# Reshaping a minibinder's interface with a lyase

The target is a lyase, or possibly one domain of it. Its site lies toward the start of the chain, where several strands and their connecting loops present nonpolar side chains, charged groups and exposed backbone. The binder is a helical miniprotein of 63 residues.

Target sequence: MDPIGLTVGPDQALWVAELSGDRIDRVALDGTVGHHPVSRGVGAQGIVAAADGKLWFTESRASRVGRLDPASGQVQEDAVATGAWPDQIAAGQDGSVWVSEYNSDRMGRVM

Starting binder: MSLEEELERLAEEARRFGLPITEESVEGYKQAPPDDLEIAVMALRRAVERMRRREARRRRRRR

Predicted starting complex, target first:
């Protein structure tokens, strides 16, 4: 169990992307831990809370960006460029969401 | 240091930064399955580390 990314969600919980890449974990400040499965082998890496109230995360191996609604637990996944390796993810001050590629110093806007 | 002892130390540090983690919260993590306790410790460690770095940057800027 090797968490890579961490952020504070809009629900004030700590959200963790697992190194194994097949779930997002929620560590609630009330003492509970929850697990949110994603597709197997996706390589979840970075995670950030965005202005839309969702947790956005990269799925590096799958060339996708995911977003999780902390209220419902629902996950939506959208493809990025074919063959891309999205790695780091960040929320901009204007509500935008940005993703970097593995071995790249460039950021691309995804929202 | 055991995971439970580390958890207690991290929770105390997190409280100093204003995270609302109580002794009840810590007890909840301790009663979780071992893998979940490990997740909670790792998450808190990283959260505290981030808060330390943010506070250090604020001091250099003379807020």
């Amino acid at each position: 169990m090797d968490p890579i990314g961490l952020t504070v969600g809009p629900d004030q919980a700590l959200w963790v992307a697992e190194l194994s890449g097949d779930r997002i974990d929620r560590v609630a400040l009330d003492g509970t831990v929850g697990h949110h499965p994603v597709s197997r082998g996706v390589g979840a890496q970075g995670i950030v809370a965005a202005a839309d109230g969702k947790l956005w995360f990269t799925e590096s191996r799958a060339s996708r960006v995911g977003r999780l609604d902390p209220a419902s637990g629902q996950v939506q996944e959208d493809a990025v460029a074919t063959g891309a390796w999205p790695d780091q993810i960040a929320a901009g001050q204007d509500g935008s969401v940005w993703v970097s590629e593995y071995n790249s110093d460039r950021m691309g806007r995804v929202m | 240091m055991s995971l439970e002892e580390e958890l207690e130390r991290l929770a105390e540090e997190a409280r100093r930064f204003g995270l609302p983690i109580t002794e009840e919260s810590v007890e909840g993590y301790k009663q979780a399955p071992p893998d979940d306790l490990e997740i909670a410790v790792m998450a808190l460690r990283r959260a505290v580390e981030r808060m330390r770095r943010r506070e250090a940057r604020r001091r250099r800027r003379r807020r």

All structures and outcomes here come from a computer model, and real binding may differ. Each candidate carries one or more swaps and is compared with the parent sequence, the best design up to that point.

## Helix 2 and the target loop around Leu29

The first candidate, Y29L, is predicted to destabilize the complex severely. The binder's Tyr29, in helix 2, lies against target Val27, Gly31 and Val33. It hydrogen-bonds to the backbone of target Ala28, and its own backbone bonds to that of Gly31. With leucine, the model finds no reliable placement for the binder, suggesting that greasy character alone cannot replace tyrosine.

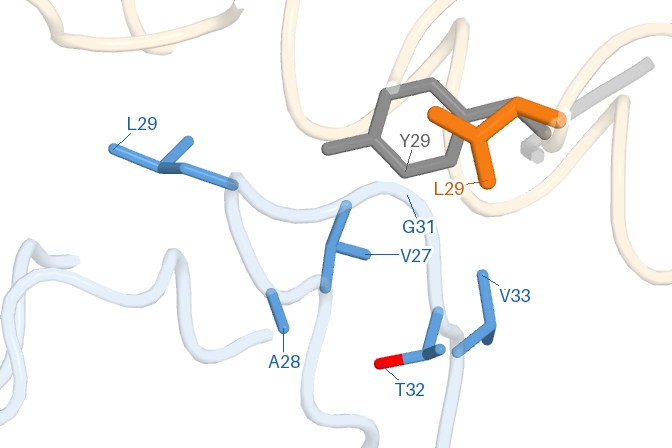
Y29L on the parent's pose near target Val27, Gly31 and Val33, with the old side chain gray, the new one orange and target residues blue. Each close-up shows one of several predicted models, with close polar atoms joined by dashes; only those that persist from model to model count as bonds in the text.

With Y29F, the modelled interface deteriorates. Phenylalanine keeps the packing against target Val27, Gly31 and Val33, but the hydrogen bonds to Ala28 and Gly31 disappear. The ring seems sufficient to keep the binder seated, while tyrosine's hydroxyl probably adds a useful polar anchor.

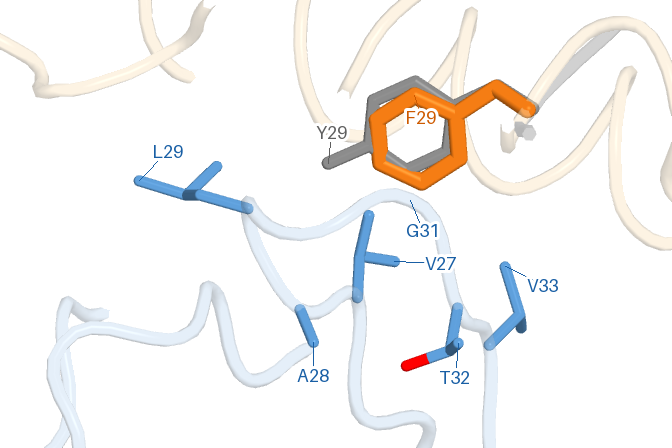
Y29F beside target Val27, Ala28, Gly31 and Val33.

Pairing S25R with D35I is predicted to be very harmful. Binder Ser25, in helix 2, hydrogen-bonds to the backbone of target Leu29 and rests against Asp30, whereas binder Asp35, in helix 3, has no consistent partner. The candidate has no dependable docking position. Arginine may be too long for serine's close approach, though either swap could be responsible.

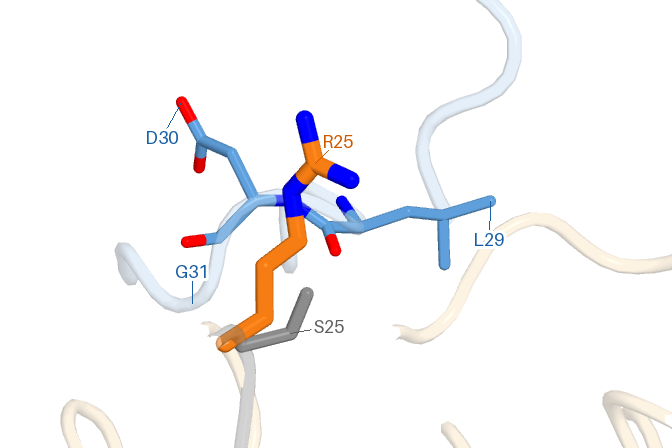
S25R superimposed on the parent's pose, near target Leu29, Asp30 and Gly31.

The combination of Y29M and A43F is also expected to destabilize the complex greatly. Binder Ala43, in helix 3, nestles against target Leu14 and Val27, and no trustworthy arrangement emerges after the swaps. Methionine lacks tyrosine's ring and hydroxyl, and phenylalanine may crowd alanine's space, but their effects cannot be separated.

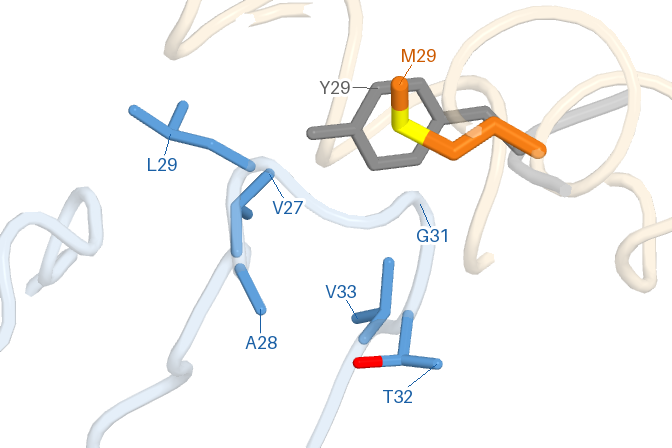
Y29M placed on the parent's pose, near target Val27, Gly31 and Val33.

## Around the rim of the site

Under D35F alone, the modelled interface deteriorates sharply. Phenylalanine leans on target Arg23, where the binder's aspartate had no lasting contact, while binder Met42 loses touch with target Pro3. A negative charge may suit the neighborhood of Arg23 better than a large nonpolar ring does.

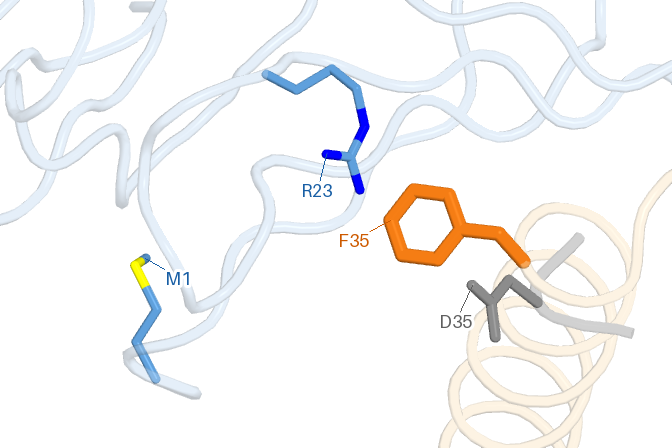
D35F with target Met1 and Arg23.

L19V is predicted to do considerable harm. Binder Leu19, in a loop, only grazes target Leu29. Valine packs against that residue, but binder Met42 again parts from target Pro3. These contacts do not readily explain so large a setback, and they show that closer local packing need not help the whole complex.

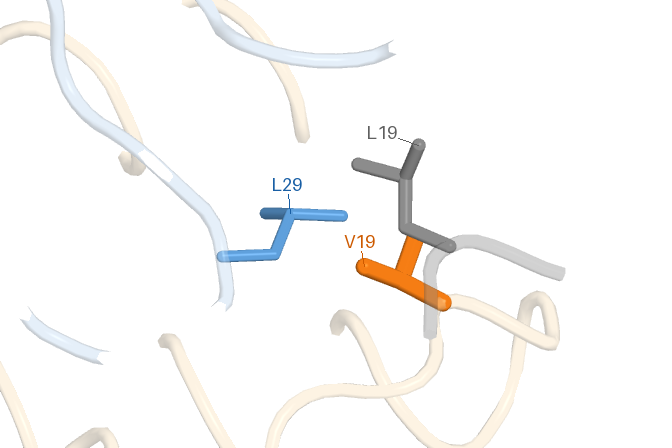
L19V next to target Leu29.

R50H is predicted to be harmless, with no clear gain either. Binder Arg50, in helix 3, rests on target Leu6 and hydrogen-bonds to its backbone, while the shorter histidine makes no persistent contact. Those interactions appear dispensable in this background. The starting design remains the parent sequence.

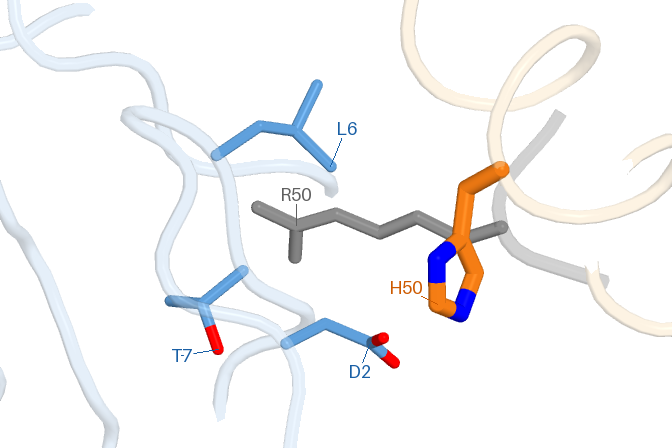
R50H near target Asp2, Leu6 and Thr7.

## Hydrogen bonds flanking the nonpolar patch

When S25N accompanies D35L, the modelled interface deteriorates badly. The binder no longer settles convincingly on the target. Asparagine is polar but may not reproduce serine's bond to the target Leu29 backbone. Leucine also removes the charge at binder position 35, so the cause is ambiguous.

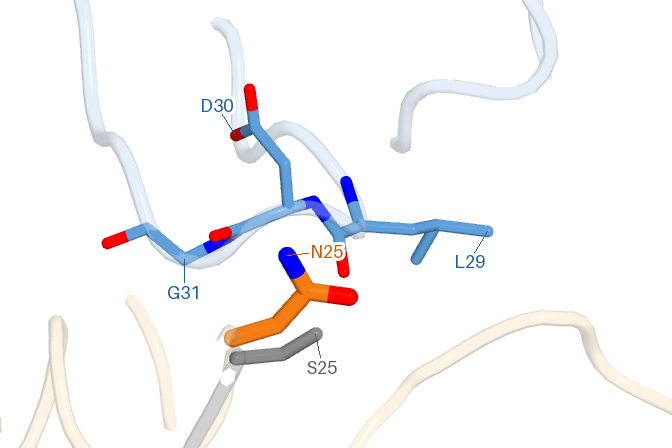
S25N overlaid on the parent's pose, beside target Leu29, Asp30 and Gly31.

S25K together with D36Y is predicted to destabilize the complex markedly. Binder Asp36, in helix 3, touches target Val33 and hydrogen-bonds to target His35. The candidate replaces both this residue and Ser25 with larger side chains, and its placement becomes uncertain. Short polar groups may fit these spots better.

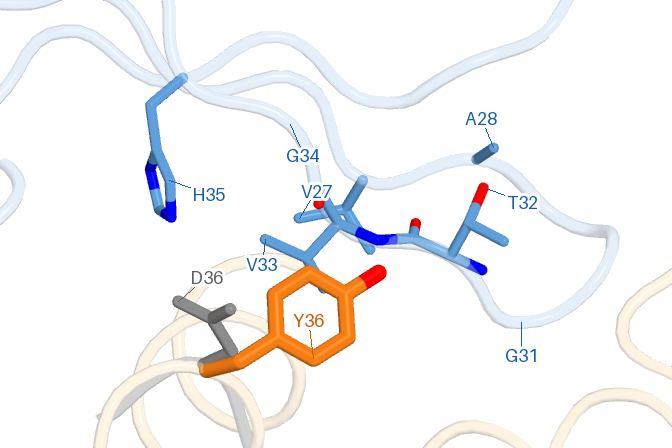
D36Y set on the parent's pose, near target Val33 and His35.

The next candidate combines D36S and R46Y, and is expected to be highly harmful. Binder Arg46, in helix 3, hydrogen-bonds to the backbone of target Ile4. No credible docking survives the swaps. Serine may fall short of target His35, or tyrosine may lack arginine's flexible reach, and the pair does not distinguish these explanations.

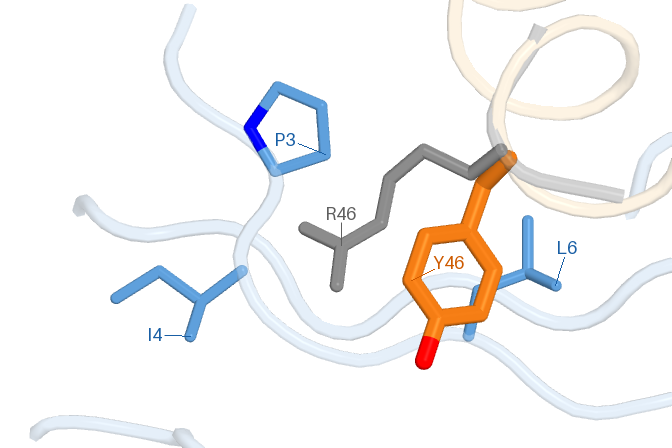
R46Y on the parent's pose, with target Pro3, Ile4 and Leu6.

## Helix 2 beside target Gly31

G28R is predicted to stabilize the complex. Binder Gly28 merely brushes target Gly31, whereas arginine lies against it and hydrogen-bonds to the backbone of target Asp30. The long side chain apparently uses free space along this loop, and it also suits a helix better than glycine. Although binder Tyr29 gives up its backbone bond to Gly31, this candidate becomes the parent sequence.

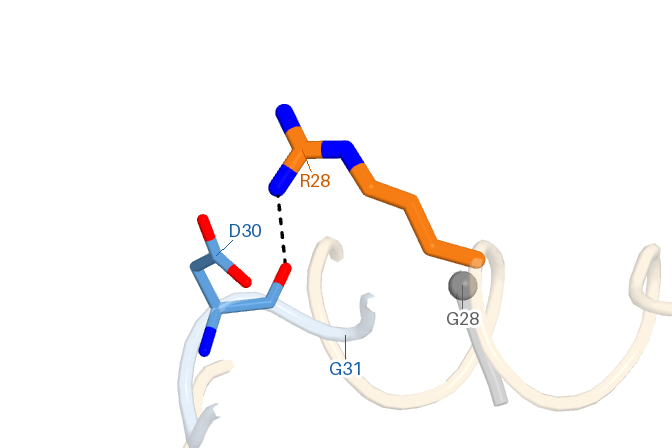
G28R alongside target Asp30 and Gly31.

On the new parent, Y29T makes the modelled interface deteriorate drastically. Tyrosine still covers target Val27, Gly31 and Val33 and bonds to the Ala28 backbone, but with threonine the model cannot position the binder reliably. A hydroxyl on so short a side chain presumably cannot make up for the missing ring.

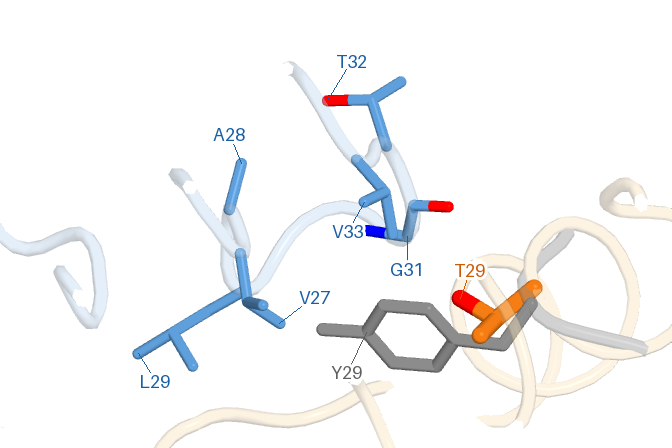
Y29T superimposed on the parent's pose, near target Val27, Ala28, Gly31 and Val33.

Y29Q with A43G is likewise predicted to be very damaging. The binding arrangement is again unresolved. Glutamine offers hydrogen bonding without an aromatic face, and glycine removes the methyl group that meets target Leu14 and Val27. Either loss could matter, though every nonaromatic residue tried at binder position 29 has fared similarly.

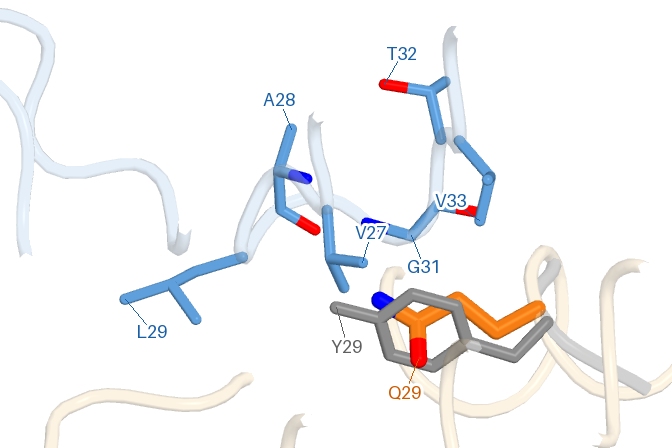
Y29Q overlaid on the parent's pose, near target Val27, Ala28, Gly31 and Val33.

## Helix 3 across the strands

A40L is expected to destabilize the complex severely. Binder Ala40 makes only glancing contact with target Val27 and Val33, yet leucine leaves the binder without a well-defined position. What looks like an opening may be too tight for a larger side chain.

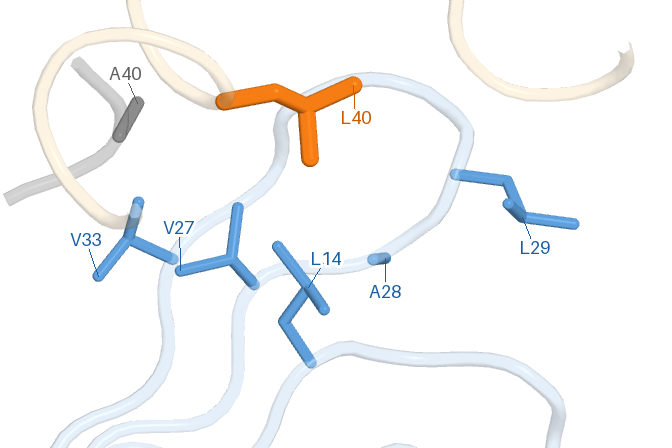
A40L placed on the parent's pose, among target Leu14, Val27 and Val33.

With I39T and A47Y together, the modelled interface improves. Binder Ile39 packs against target Met1 and Asp25. Threonine leaves Met1, stays against Asp25, meets Val33 and His35, and hydrogen-bonds to Arg23, plausibly a better match for these partly polar surroundings. At binder position 47, alanine touches target Leu14, while tyrosine's broad ring extends to Leu6 as well.

Elsewhere, binder Leu19 reaches target Leu14, binder Arg46 bonds to the target Ala17 backbone, and binder Glu49 rests on target Pro3. Neither swap can be credited alone, and both pass into the parent sequence.

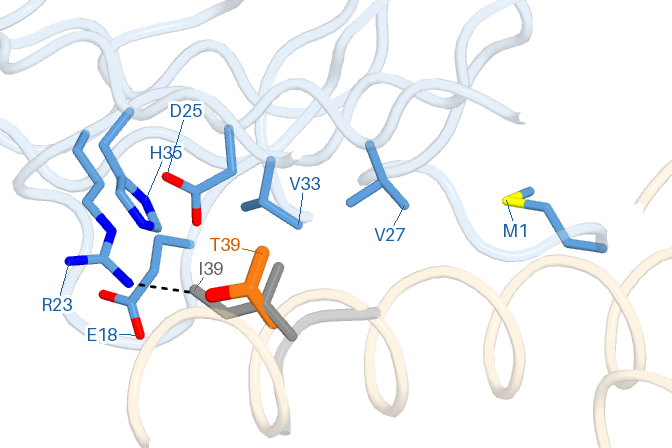
I39T among target Met1, Arg23, Asp25, Val33 and His35.

D35S combined with R53P is predicted to be harmful. In the current parent, binder Asp35 forms a salt bridge with target Arg23, and binder Arg53, in helix 3, hydrogen-bonds to the target Met1 backbone. Neither replacement holds a contact, and binder Glu49 loses target Pro3. The missing charges could be responsible, as could proline's tendency to disrupt helices.

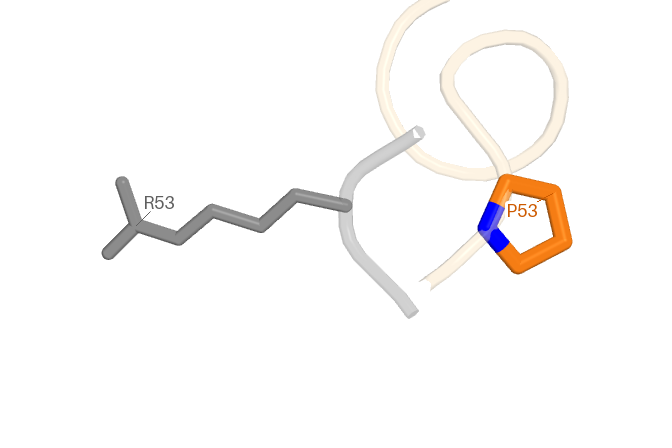
R53P with the old binder laid onto the new pose, where no target residue is near enough to draw.

A40H is predicted to destabilize the complex greatly. Alanine now just skims target Val27, and histidine gives no convincing bound arrangement. Since nonpolar leucine and polar histidine both fare poorly here, size is the likeliest shared problem.

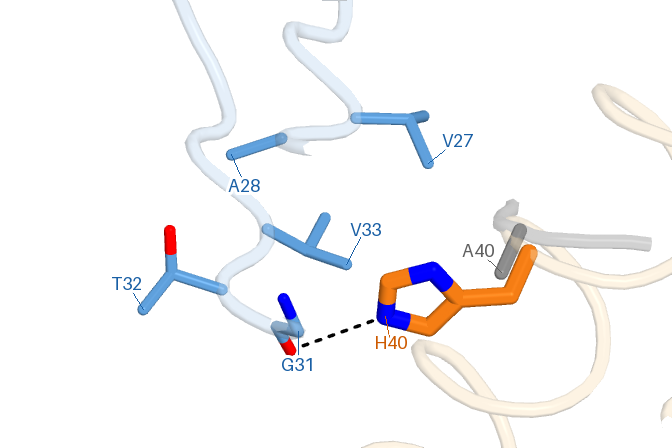
A40H on the parent's pose, near target Val27 and Val33.

## What the target wants

The best design carries G28R, I39T and A47Y. Its interface is modelled with confidence and is predicted to be far better than the starting one.

Final binder: MSLEEELERLAEEARRFGLPITEESVERYKQAPPDDLETAVMALRRYVERMRRREARRRRRRR

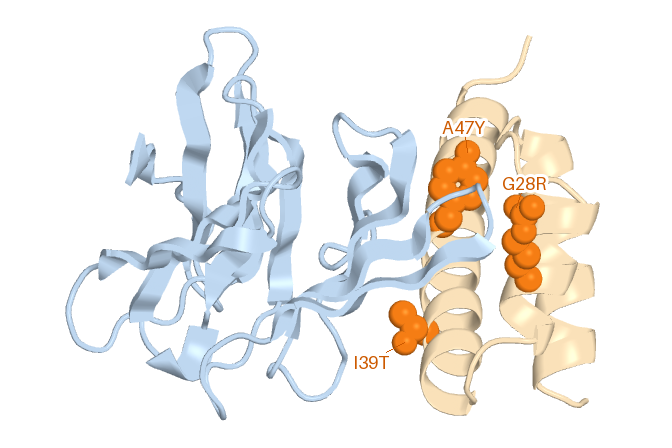
The final complex, with the target pale blue, the binder pale orange and the changed side chains as orange spheres.

In helix 2, the predictions favor tyrosine at position 29, with its ring over target Val27, Gly31 and Val33 and a hydrogen bond to the Ala28 backbone. Beside it, they favor arginine at 28 to engage the target Asp30 backbone. Keeping Ser25 looks prudent, although it was only changed in pairs.

In helix 3, they favor small alanine at 40 and the combination of polar Thr39, near target Arg23, with aromatic Tyr47, over target Leu6 and Leu14. Binder Asp35 supplies a negative charge opposite Arg23. Binder Asp36, Ala43 and Arg46 also carry contacts, though their individual worth is untested. Farther along, binder Arg54 and Arg57 form salt bridges with target Asp2.

The predictions argue against removing the ring or hydroxyl at binder position 29, adding bulk at 40, placing a nonpolar residue at 35, or shortening Leu19 to valine.